Mutational analysis of an antibody Fv directed at a bacterial protein-tyrosine-phosphatase

The surface covered by the Fv on its target, a bacterial protein-tyrosine-phosphatase, consisted mainly of loops, in which basic, acidic and aromatic side chains lay close together. All structures and outcomes described here were predicted by computation, and none was measured in the laboratory.

Target sequence: MAGTSDRPRHFLFVCGRNRWRSPTAEAIFAGRGGLLTMSAGLSPDAEVPIDADLVSWADRIFVMERSQLRKLKRQFGALLAERRVVSLDIPDRYRFMEPALVDQLERKMRPFLR

Starting Fv: VH: EVQLVQSGAEVKKPGESLKISCKGSGYTFTPNSIGWVRQMPGKGLEWMGMILINYSRTYYSEKFKVQVTISADKSISTAYLQWSSLKASDTAMYYCARKDYYRGDAIAYWGQGTLVTVSS VL: DIVMTQTPLSLSVTPGQPASISCRSSQSLLDSDGITYLHWYLQKPGQSPQLLIYEVSNRFSGVPDRFSGSGSGTDFTLKISRVEAEDVGVYYCMQNLRRIYTFGQGTKVEIK

Co-folded model of the target and the binder:
């Protein structure tokens, strides 16, 4: 960070099927404070199924539920440092860009946007 | 406003290559996906596949998987549909289309279509 | 791939009369999120397709209320309460439950 790297921090947002929560997070945080954002899903049927390339791309990984955190660690444990993955604890009851979802994401992501 | 503008009509011979384009504008959401739909003369709509432009990931309907290549240039928000060797049976109207993430991912925005005619 | 079957494939309607189009899917379109991924499109002569109904029953912006959608699981219906001249075209159901989408064969609606 004191170096010459202008490389944006890479945040990967993960939920089950990559339809509502993780795409919302990707959209609202894109470009903030030099962030690059992506989203993926843990289901093999997700629009963007998570894989080793996406895990390796990420500086930080944010899942929406603790069960997803456990699943991610089982699948990619050798590639993950424990402090790289955070559960945001946002339940699966929101549609894309729903104001309540956006508000929760904003509040829960605040410590990580500095 | 979301707009999808496609390249112009093409008249080709069997065996020739072709690449048609779809340029998107007016949207504020990422990730961005562009799908392709074929309509043979007098026939219905067929989903060919889609590309997630920001991810360079492409998903094909099984029927089209080896027949065409879908690609994109992220820097100009443009998707492409490409044949290495056209057949007469490729004669069709080709639409690009984009889903509306606010409305169940329904395909809400359509290009004007590119008519491809392949005849000997 | 999920097969979508429309009936009838062609429909000739006297202006002002109702029309009904059926769409059947080879598997349930209801996902665990409680959403049913079934949509209806209209392609007017010489035009690109346009979204009419999304998620079974929701009218897209600008769609007249004479259009209504219903159904669940594998069986869906589009109704036009009073057909007008501008309703002529081909109607398609479409599913996007997963990454590979499919359309029905289309139902051509004509006046008279």
């Amino acid at each position: 960070m004191a170096g010459t790297s202008d490389r944006p921090r890479h945040f990967l947002f993960v939920c089950g099927r990559n339809r509502w929560r993780s795409p919302t997070a990707e959209a609202i945080f894109a470009g903030r404070g030099g962030l690059l954002t992506m989203s993926a899903g843990l289901s093999p049927d997700a629009e963007v199924p998570i894989d080793a390339d996406l895990v390796s791309w990420a500086d930080r990984i944010f899942v929406m539920e603790r069960s997803q955190l456990r699943k991610l660690k089982r699948q990619f444990g050798a590639l993950l440092a424990e402090r790289r993955v955070v559960s945001l604890d946002i339940p699966d009851r929101y549609r894309f860009m729903e104001p309540a979802l956006v508000d929760q994401l904003e509040r829960k992501m605040r410590p990580f946007l500095r | 406003e979301v707009q999808l503008v496609q390249s112009g009509a093409e008249v080709k011979k069997p065996g020739e290559s072709l690449k048609i384009s779809c340029k998107g504008s007016g949207y504020t959401f990422t990730p961005n996906s562009i799908g392709w739909v074929r309509q043979m003369p007098g026939k219905g709509l067929e989903w060919m596949g889609m590309i997630l432009i920001n991810y360079s990931r492409t998903y094909y309907s099984e029927k089209f998987k080896v027949q065409v290549t879908i690609s994109a240039d992220k820097s100009i928000s443009t998707a492409y549909l490409q044949w290495s060797s056209l057949k007469a049976s490729d004669t069709a109207m080709y639409y690009c289309a984009r889903k509306d993430y606010y409305r169940g991912d329904a395909i809400a925005y359509w290009g004007q279509g590119t008519l491809v005619t392949v005849s000997s | 791939d999920i097969v979508m079957t429309q009936t009838p494939l062609s429909l000739s309607v006297t202006p002002g009369q109702p029309a009904s189009i059926s769409c059947r899917s080879s598997q349930s379109l209801l996902d665990s999120d409680g959403i049913t991924y079934l949509h209806w499109y209209l392609q007017k002569p010489g035009q690109s397709p346009q979204l009419l109904i999304y998620e079974v029953s929701n009218r897209f912006s600008g769609v007249p209320d004479r259009f209504s959608g219903s159904g669940s699981g594998t069986d869906f219906t589009l109704k036009i309460s009073r057909v007008e001249a501008e309703d002529v075209g081909v109607y398609y159901c479409m599913q996007n439950l997963r990454r590979i989408y499919t359309f029905g064969q289309g139902t051509k609606v004509e006046i008279k």

Numbering runs sequentially along each chain and follows no antibody scheme. Binder residues are marked VH or VL, and unmarked residues belong to the target. Each candidate was made from, and compared with, the best design at that point, termed the template.

(1) The VL D33Q/L97I variant, set against the starting Fv, was predicted to be a stronger binder. In CDR-L1, VL D33 had hydrogen-bonded to W20, whereas the longer, neutral glutamine lay against D92 and hydrogen-bonded to it. In CDR-L3, the backbone hydrogen bond of VL residue 97 moved from R19 to R17, while VL Y37 lost its hydrogen bond to R19. An amide plausibly suited the vicinity of D92 better than a carboxylate, but neither mutation was examined alone. Both were carried forward.

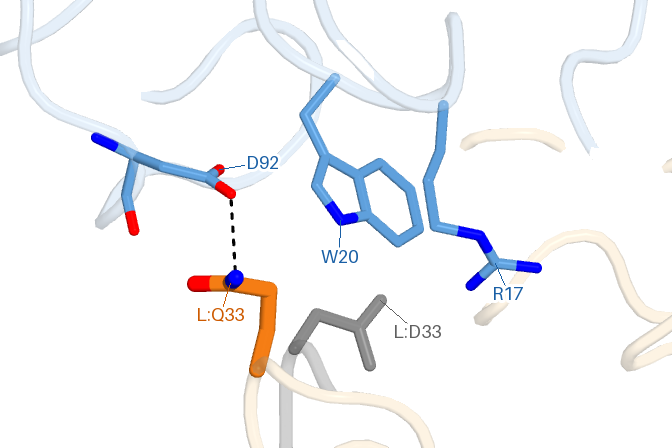
VL D33Q is shown with R17, W20 and D92, with the old side chain gray, the new one orange and target residues blue. Here and below, any dashes link polar atoms that lie close in one sampled model; only those that persist from model to model count as bonds in the text.

(2) Predicted engagement of the target by the VH R57K/D105N variant persisted essentially unchanged. Lysine kept the CDR-H2 salt bridge to D51 but gave up the arginine's contacts with V48 and the P49 backbone. In CDR-H3, asparagine lost the salt bridge to R19 and only grazed R19 and E47. Adjustments elsewhere, including a new hydrogen bond from VL Y101 to E47, may have offset these losses. The template was retained.

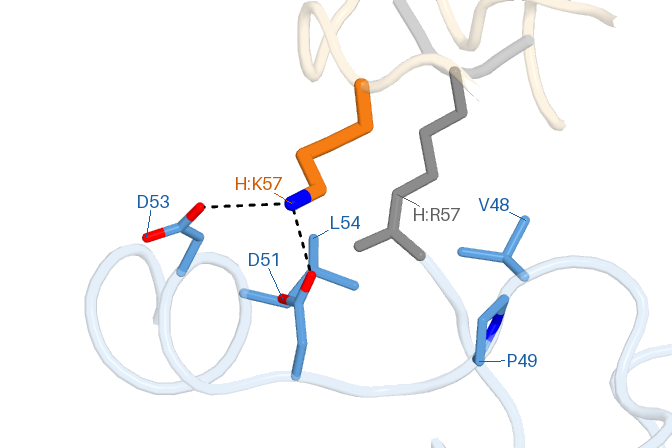
VH R57K is shown with target residues V48, P49, D51, D53 and L54.

(3) For VL R98K, the computed result was that binding was largely unaffected. This CDR-L3 arginine made only marginal contact with R19 and D45 in the template, and lysine formed a salt bridge with D45. The new ion pair brought no evident benefit, perhaps because desolvating the charges cost as much as pairing them returned. The mutation was not adopted.

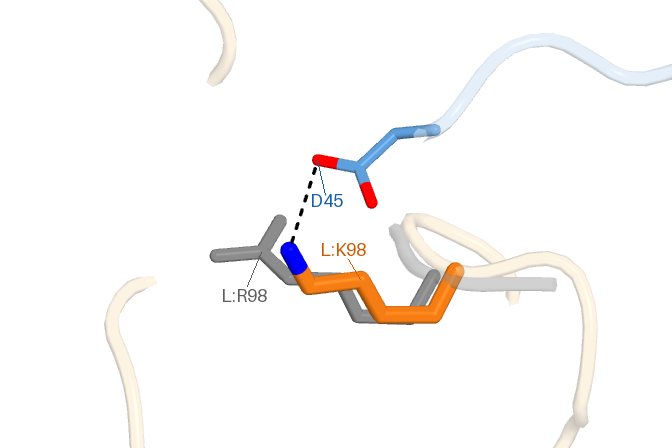
VL R98K is shown beside target residue D45.

(4) Carrying VH Y55L/G104P, the Fv was expected to be a far weaker binder than the template. VH Y55 in CDR-H2 had rested against M38, V48 and L54 and hydrogen-bonded to E26 and the S39 backbone, while VH G104 in CDR-H3 had merely brushed W20 and R95. The candidate could not be placed reliably on the target and was discarded. Leucine lacks the ring and hydroxyl of tyrosine, and proline restricts a backbone that glycine leaves flexible, so either could have been responsible.

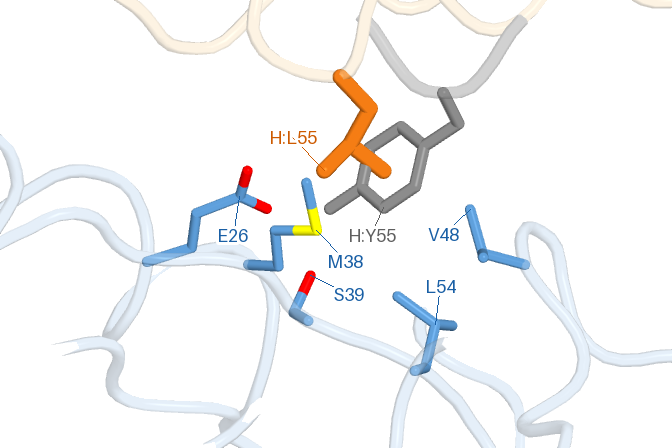
VH Y55L is shown with target residues E26, M38, S39, V48 and L54.

(5) Benchmarked against the template, the VL R99Y variant ranked far lower for predicted binding. The CDR-L3 arginine had hydrogen-bonded to the backbone of P44 and A46 and leaned on P49. No dependable complex emerged with tyrosine, whose rigid ring presumably could not follow this target loop as a long, flexible, cationic side chain had. Arginine was kept.

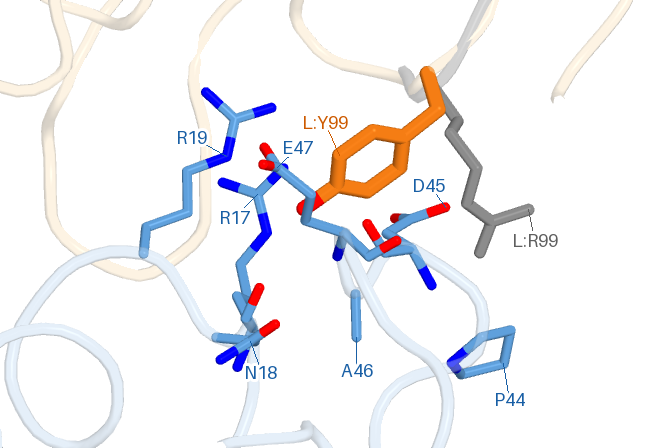
VL R99Y, laid onto the template's pose, is shown with target residues R17 to R19 and P44 to E47.

(6) Following VH Y55D, the target was predicted to be bound far worse than by the template. The binding orientation became uncertain, and the candidate was dropped. Unlike candidate 4, this mutation isolated the tyrosine. Aspartate was probably too small and polar to cover M38, V48 and L54, and it would have offered E26 a like charge in place of a hydrogen-bond donor.

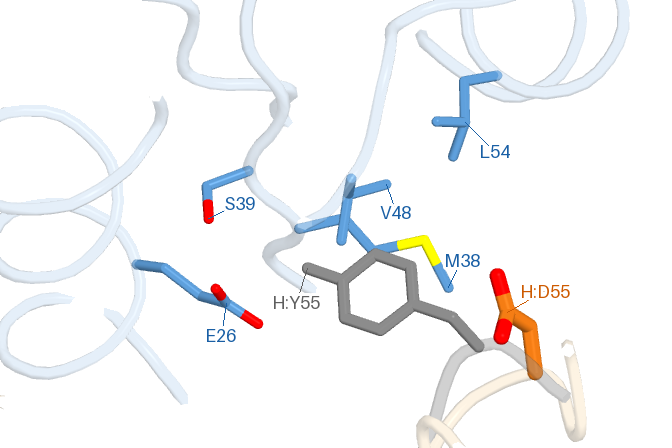
VH Y55D, superposed on the template's pose, is shown with target residues E26, M38, S39, V48 and L54.

(7) The VH Y102D variant, set against the template, was modelled as a far weaker binder. This CDR-H3 tyrosine had lain against F96 and M97, and without it no trustworthy arrangement was obtained. These aromatic and thioether side chains offer a carboxylate little compensation for lost hydration, which may explain the result. The template stood.

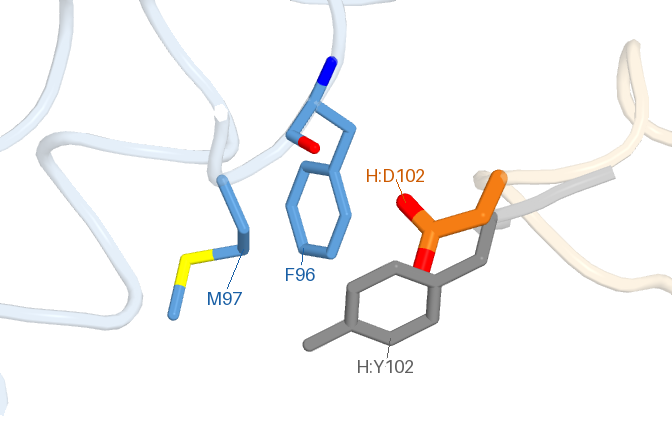
VH Y102D, laid onto the template's pose, is shown with target residues F96 and M97.

(8) Predicted engagement of the target by the VH D105H variant intensified greatly. Aspartate had formed a salt bridge with R19, whereas histidine hydrogen-bonded to the R19 backbone and packed against both R19 and W20. The ring probably fitted these flat side chains well, and it removed a negative charge that had lain near E47 in the starting design. CDR-H2 contacts also shifted, with VH L52 moving from E47 to V48, VH R57 from V48 and P49 to L54, and VH Y59 gaining P49. This candidate became the template.

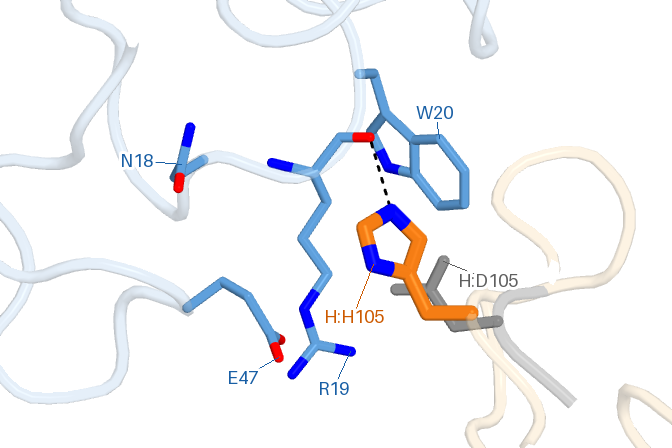
VH D105H is shown with target residues N18, R19, W20 and E47.

(9) For VL Y37D/I97D, the computed result was poorer binding. VL D37 in CDR-L1 formed a salt bridge with R19, and VL D97 added one with R17 while preserving its backbone hydrogen bond. However, the packing of VL Y37 against R19 and W20 was lost. Charge pairing apparently did not repay the removal of larger, less polar side chains, although the cost could not be assigned to either mutation. Neither was kept.

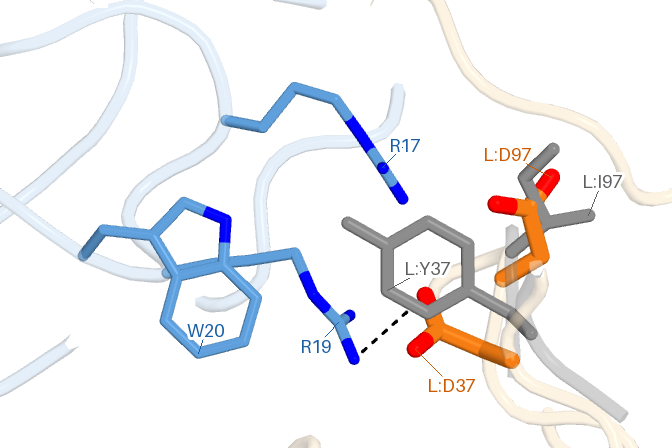
VL Y37D/I97D is shown with target residues R17, R19 and W20.

(10) Carrying VH Y102F, the Fv was expected to bind much as the template did. Phenylalanine covered F96 and M97 as tyrosine had. Together with candidate 7, this suggested that the ring mattered and the hydroxyl was dispensable. The template kept its tyrosine.

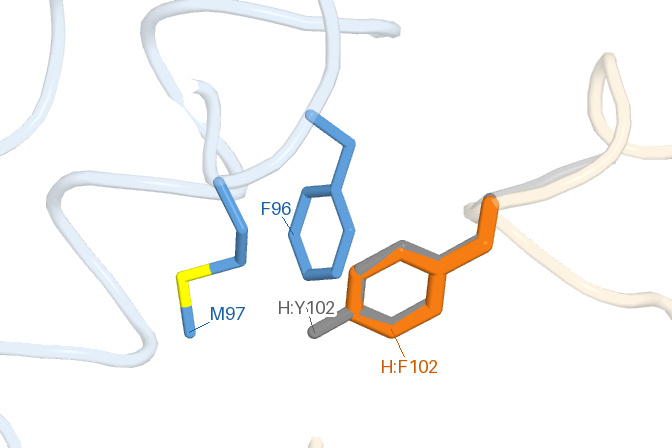
VH Y102F is shown with target residues F96 and M97.

(11) Benchmarked against the template, the VH H105E variant ranked far lower for predicted binding. Glutamate still lay against R19 and formed a salt bridge with it, but it lost the backbone hydrogen bond and the W20 contact and brought negative charge close to E47. The CDR-H2 shifts of candidate 8 were largely reversed. Repulsion and lost ring packing probably outweighed the ion pair, and histidine was retained.

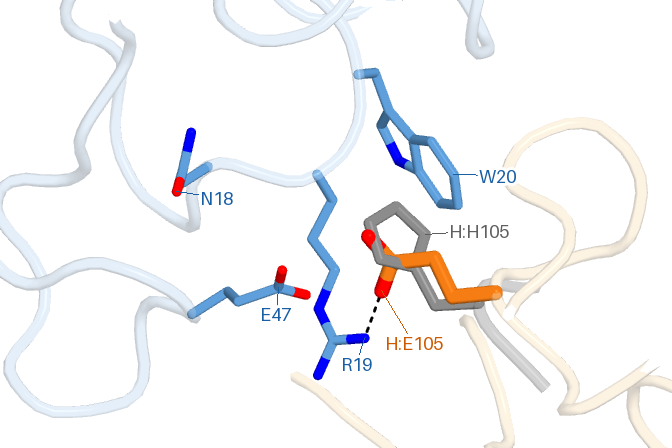
VH H105E is shown with target residues N18, R19, W20 and E47.

(12) Following VH Y101K/Y102F, the target was predicted to be bound about as well as by the template. VH K101 in CDR-H3 maintained the contacts with P23 and F96, presumably through its methylene groups, and VH F102 again covered F96 and M97. On the other chain, VL Y101 lost its hydrogen bond to E47 without evident net cost. The pair was not carried forward.

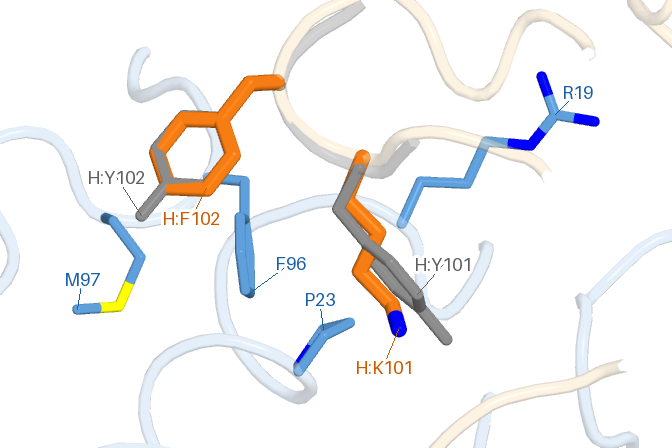
VH Y101K/Y102F is shown with target residues R19, P23, F96 and M97.

(13) The VH H105N variant, set against the template, was modelled as a weaker binder. Asparagine hydrogen-bonded to E47 but reproduced none of histidine's interactions with R19 and W20. The penalty was smaller than for glutamate, suggesting that avoiding negative charge explained part of histidine's advantage and that the ring's own contacts added to it. Histidine remained.

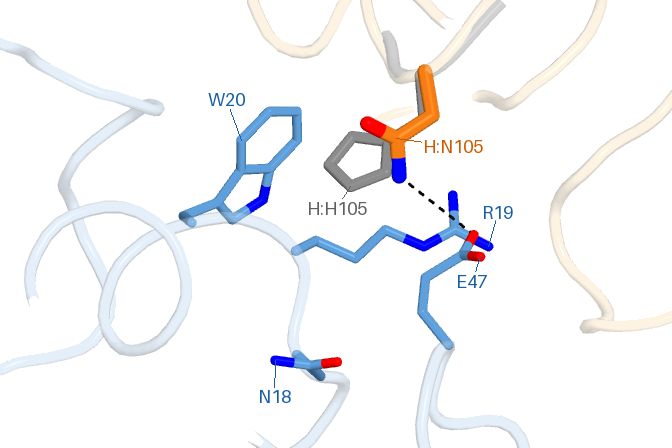
VH H105N is shown with target residues N18, R19, W20 and E47.

(14) Predicted engagement of the target by the VH H105E/VL R99N variant waned sharply. In the template, VH H105 had engaged R19 and W20, and VL R99 had rested against E47 and P49. The candidate's placement was too uncertain for new contacts to be assigned, and it was set aside. Since VH H105E alone had already been very costly, the effect of VL R99N remained unresolved.

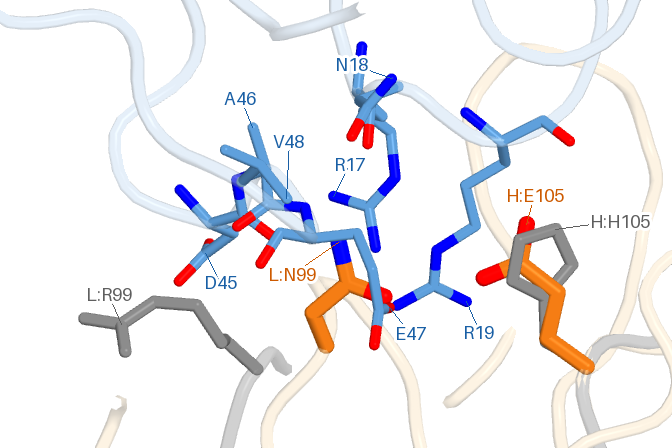
VH H105E/VL R99N, laid onto the template's pose, is shown with target residues R17 to R19 and D45 to V48.

The best design overall was candidate 8, which combined VL D33Q/L97I with VH D105H. Its interface was modelled with confidence, and its predicted binding was far better than that of the starting Fv.

Final Fv: VH: EVQLVQSGAEVKKPGESLKISCKGSGYTFTPNSIGWVRQMPGKGLEWMGMILINYSRTYYSEKFKVQVTISADKSISTAYLQWSSLKASDTAMYYCARKDYYRGHAIAYWGQGTLVTVSS VL: DIVMTQTPLSLSVTPGQPASISCRSSQSLLDSQGITYLHWYLQKPGQSPQLLIYEVSNRFSGVPDRFSGSGSGTDFTLKISRVEAEDVGVYYCMQNIRRIYTFGQGTKVEIK

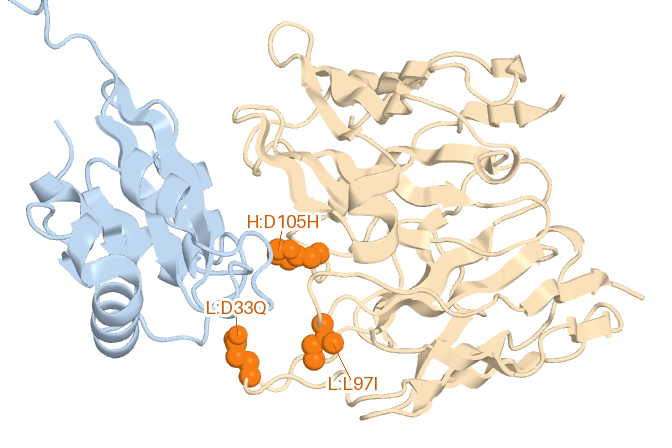
The final complex is shown with the target pale blue, the binder pale orange and the side chains that differ from the start as orange spheres.

Taken together, the predictions favored rings against the target's aromatic and hydrophobic groups. At VH 105 they favored histidine, which packed against R19 and W20 and hydrogen-bonded to the target backbone. They also favored tyrosine at VH 55 beside M38, tyrosine or phenylalanine at VH 102 over F96 and M97, and arginine at VL 99 along E47 and P49. Support for VL Q33, VL Y37 and VL I97 came only from paired mutations. Lysine was tolerated at VL 98 and, within paired mutations, at VH 57 and VH 101. The predictions disfavored aspartate in place of interface tyrosines, and acidic residues at VH 105, near E47, even when these formed a salt bridge with R19.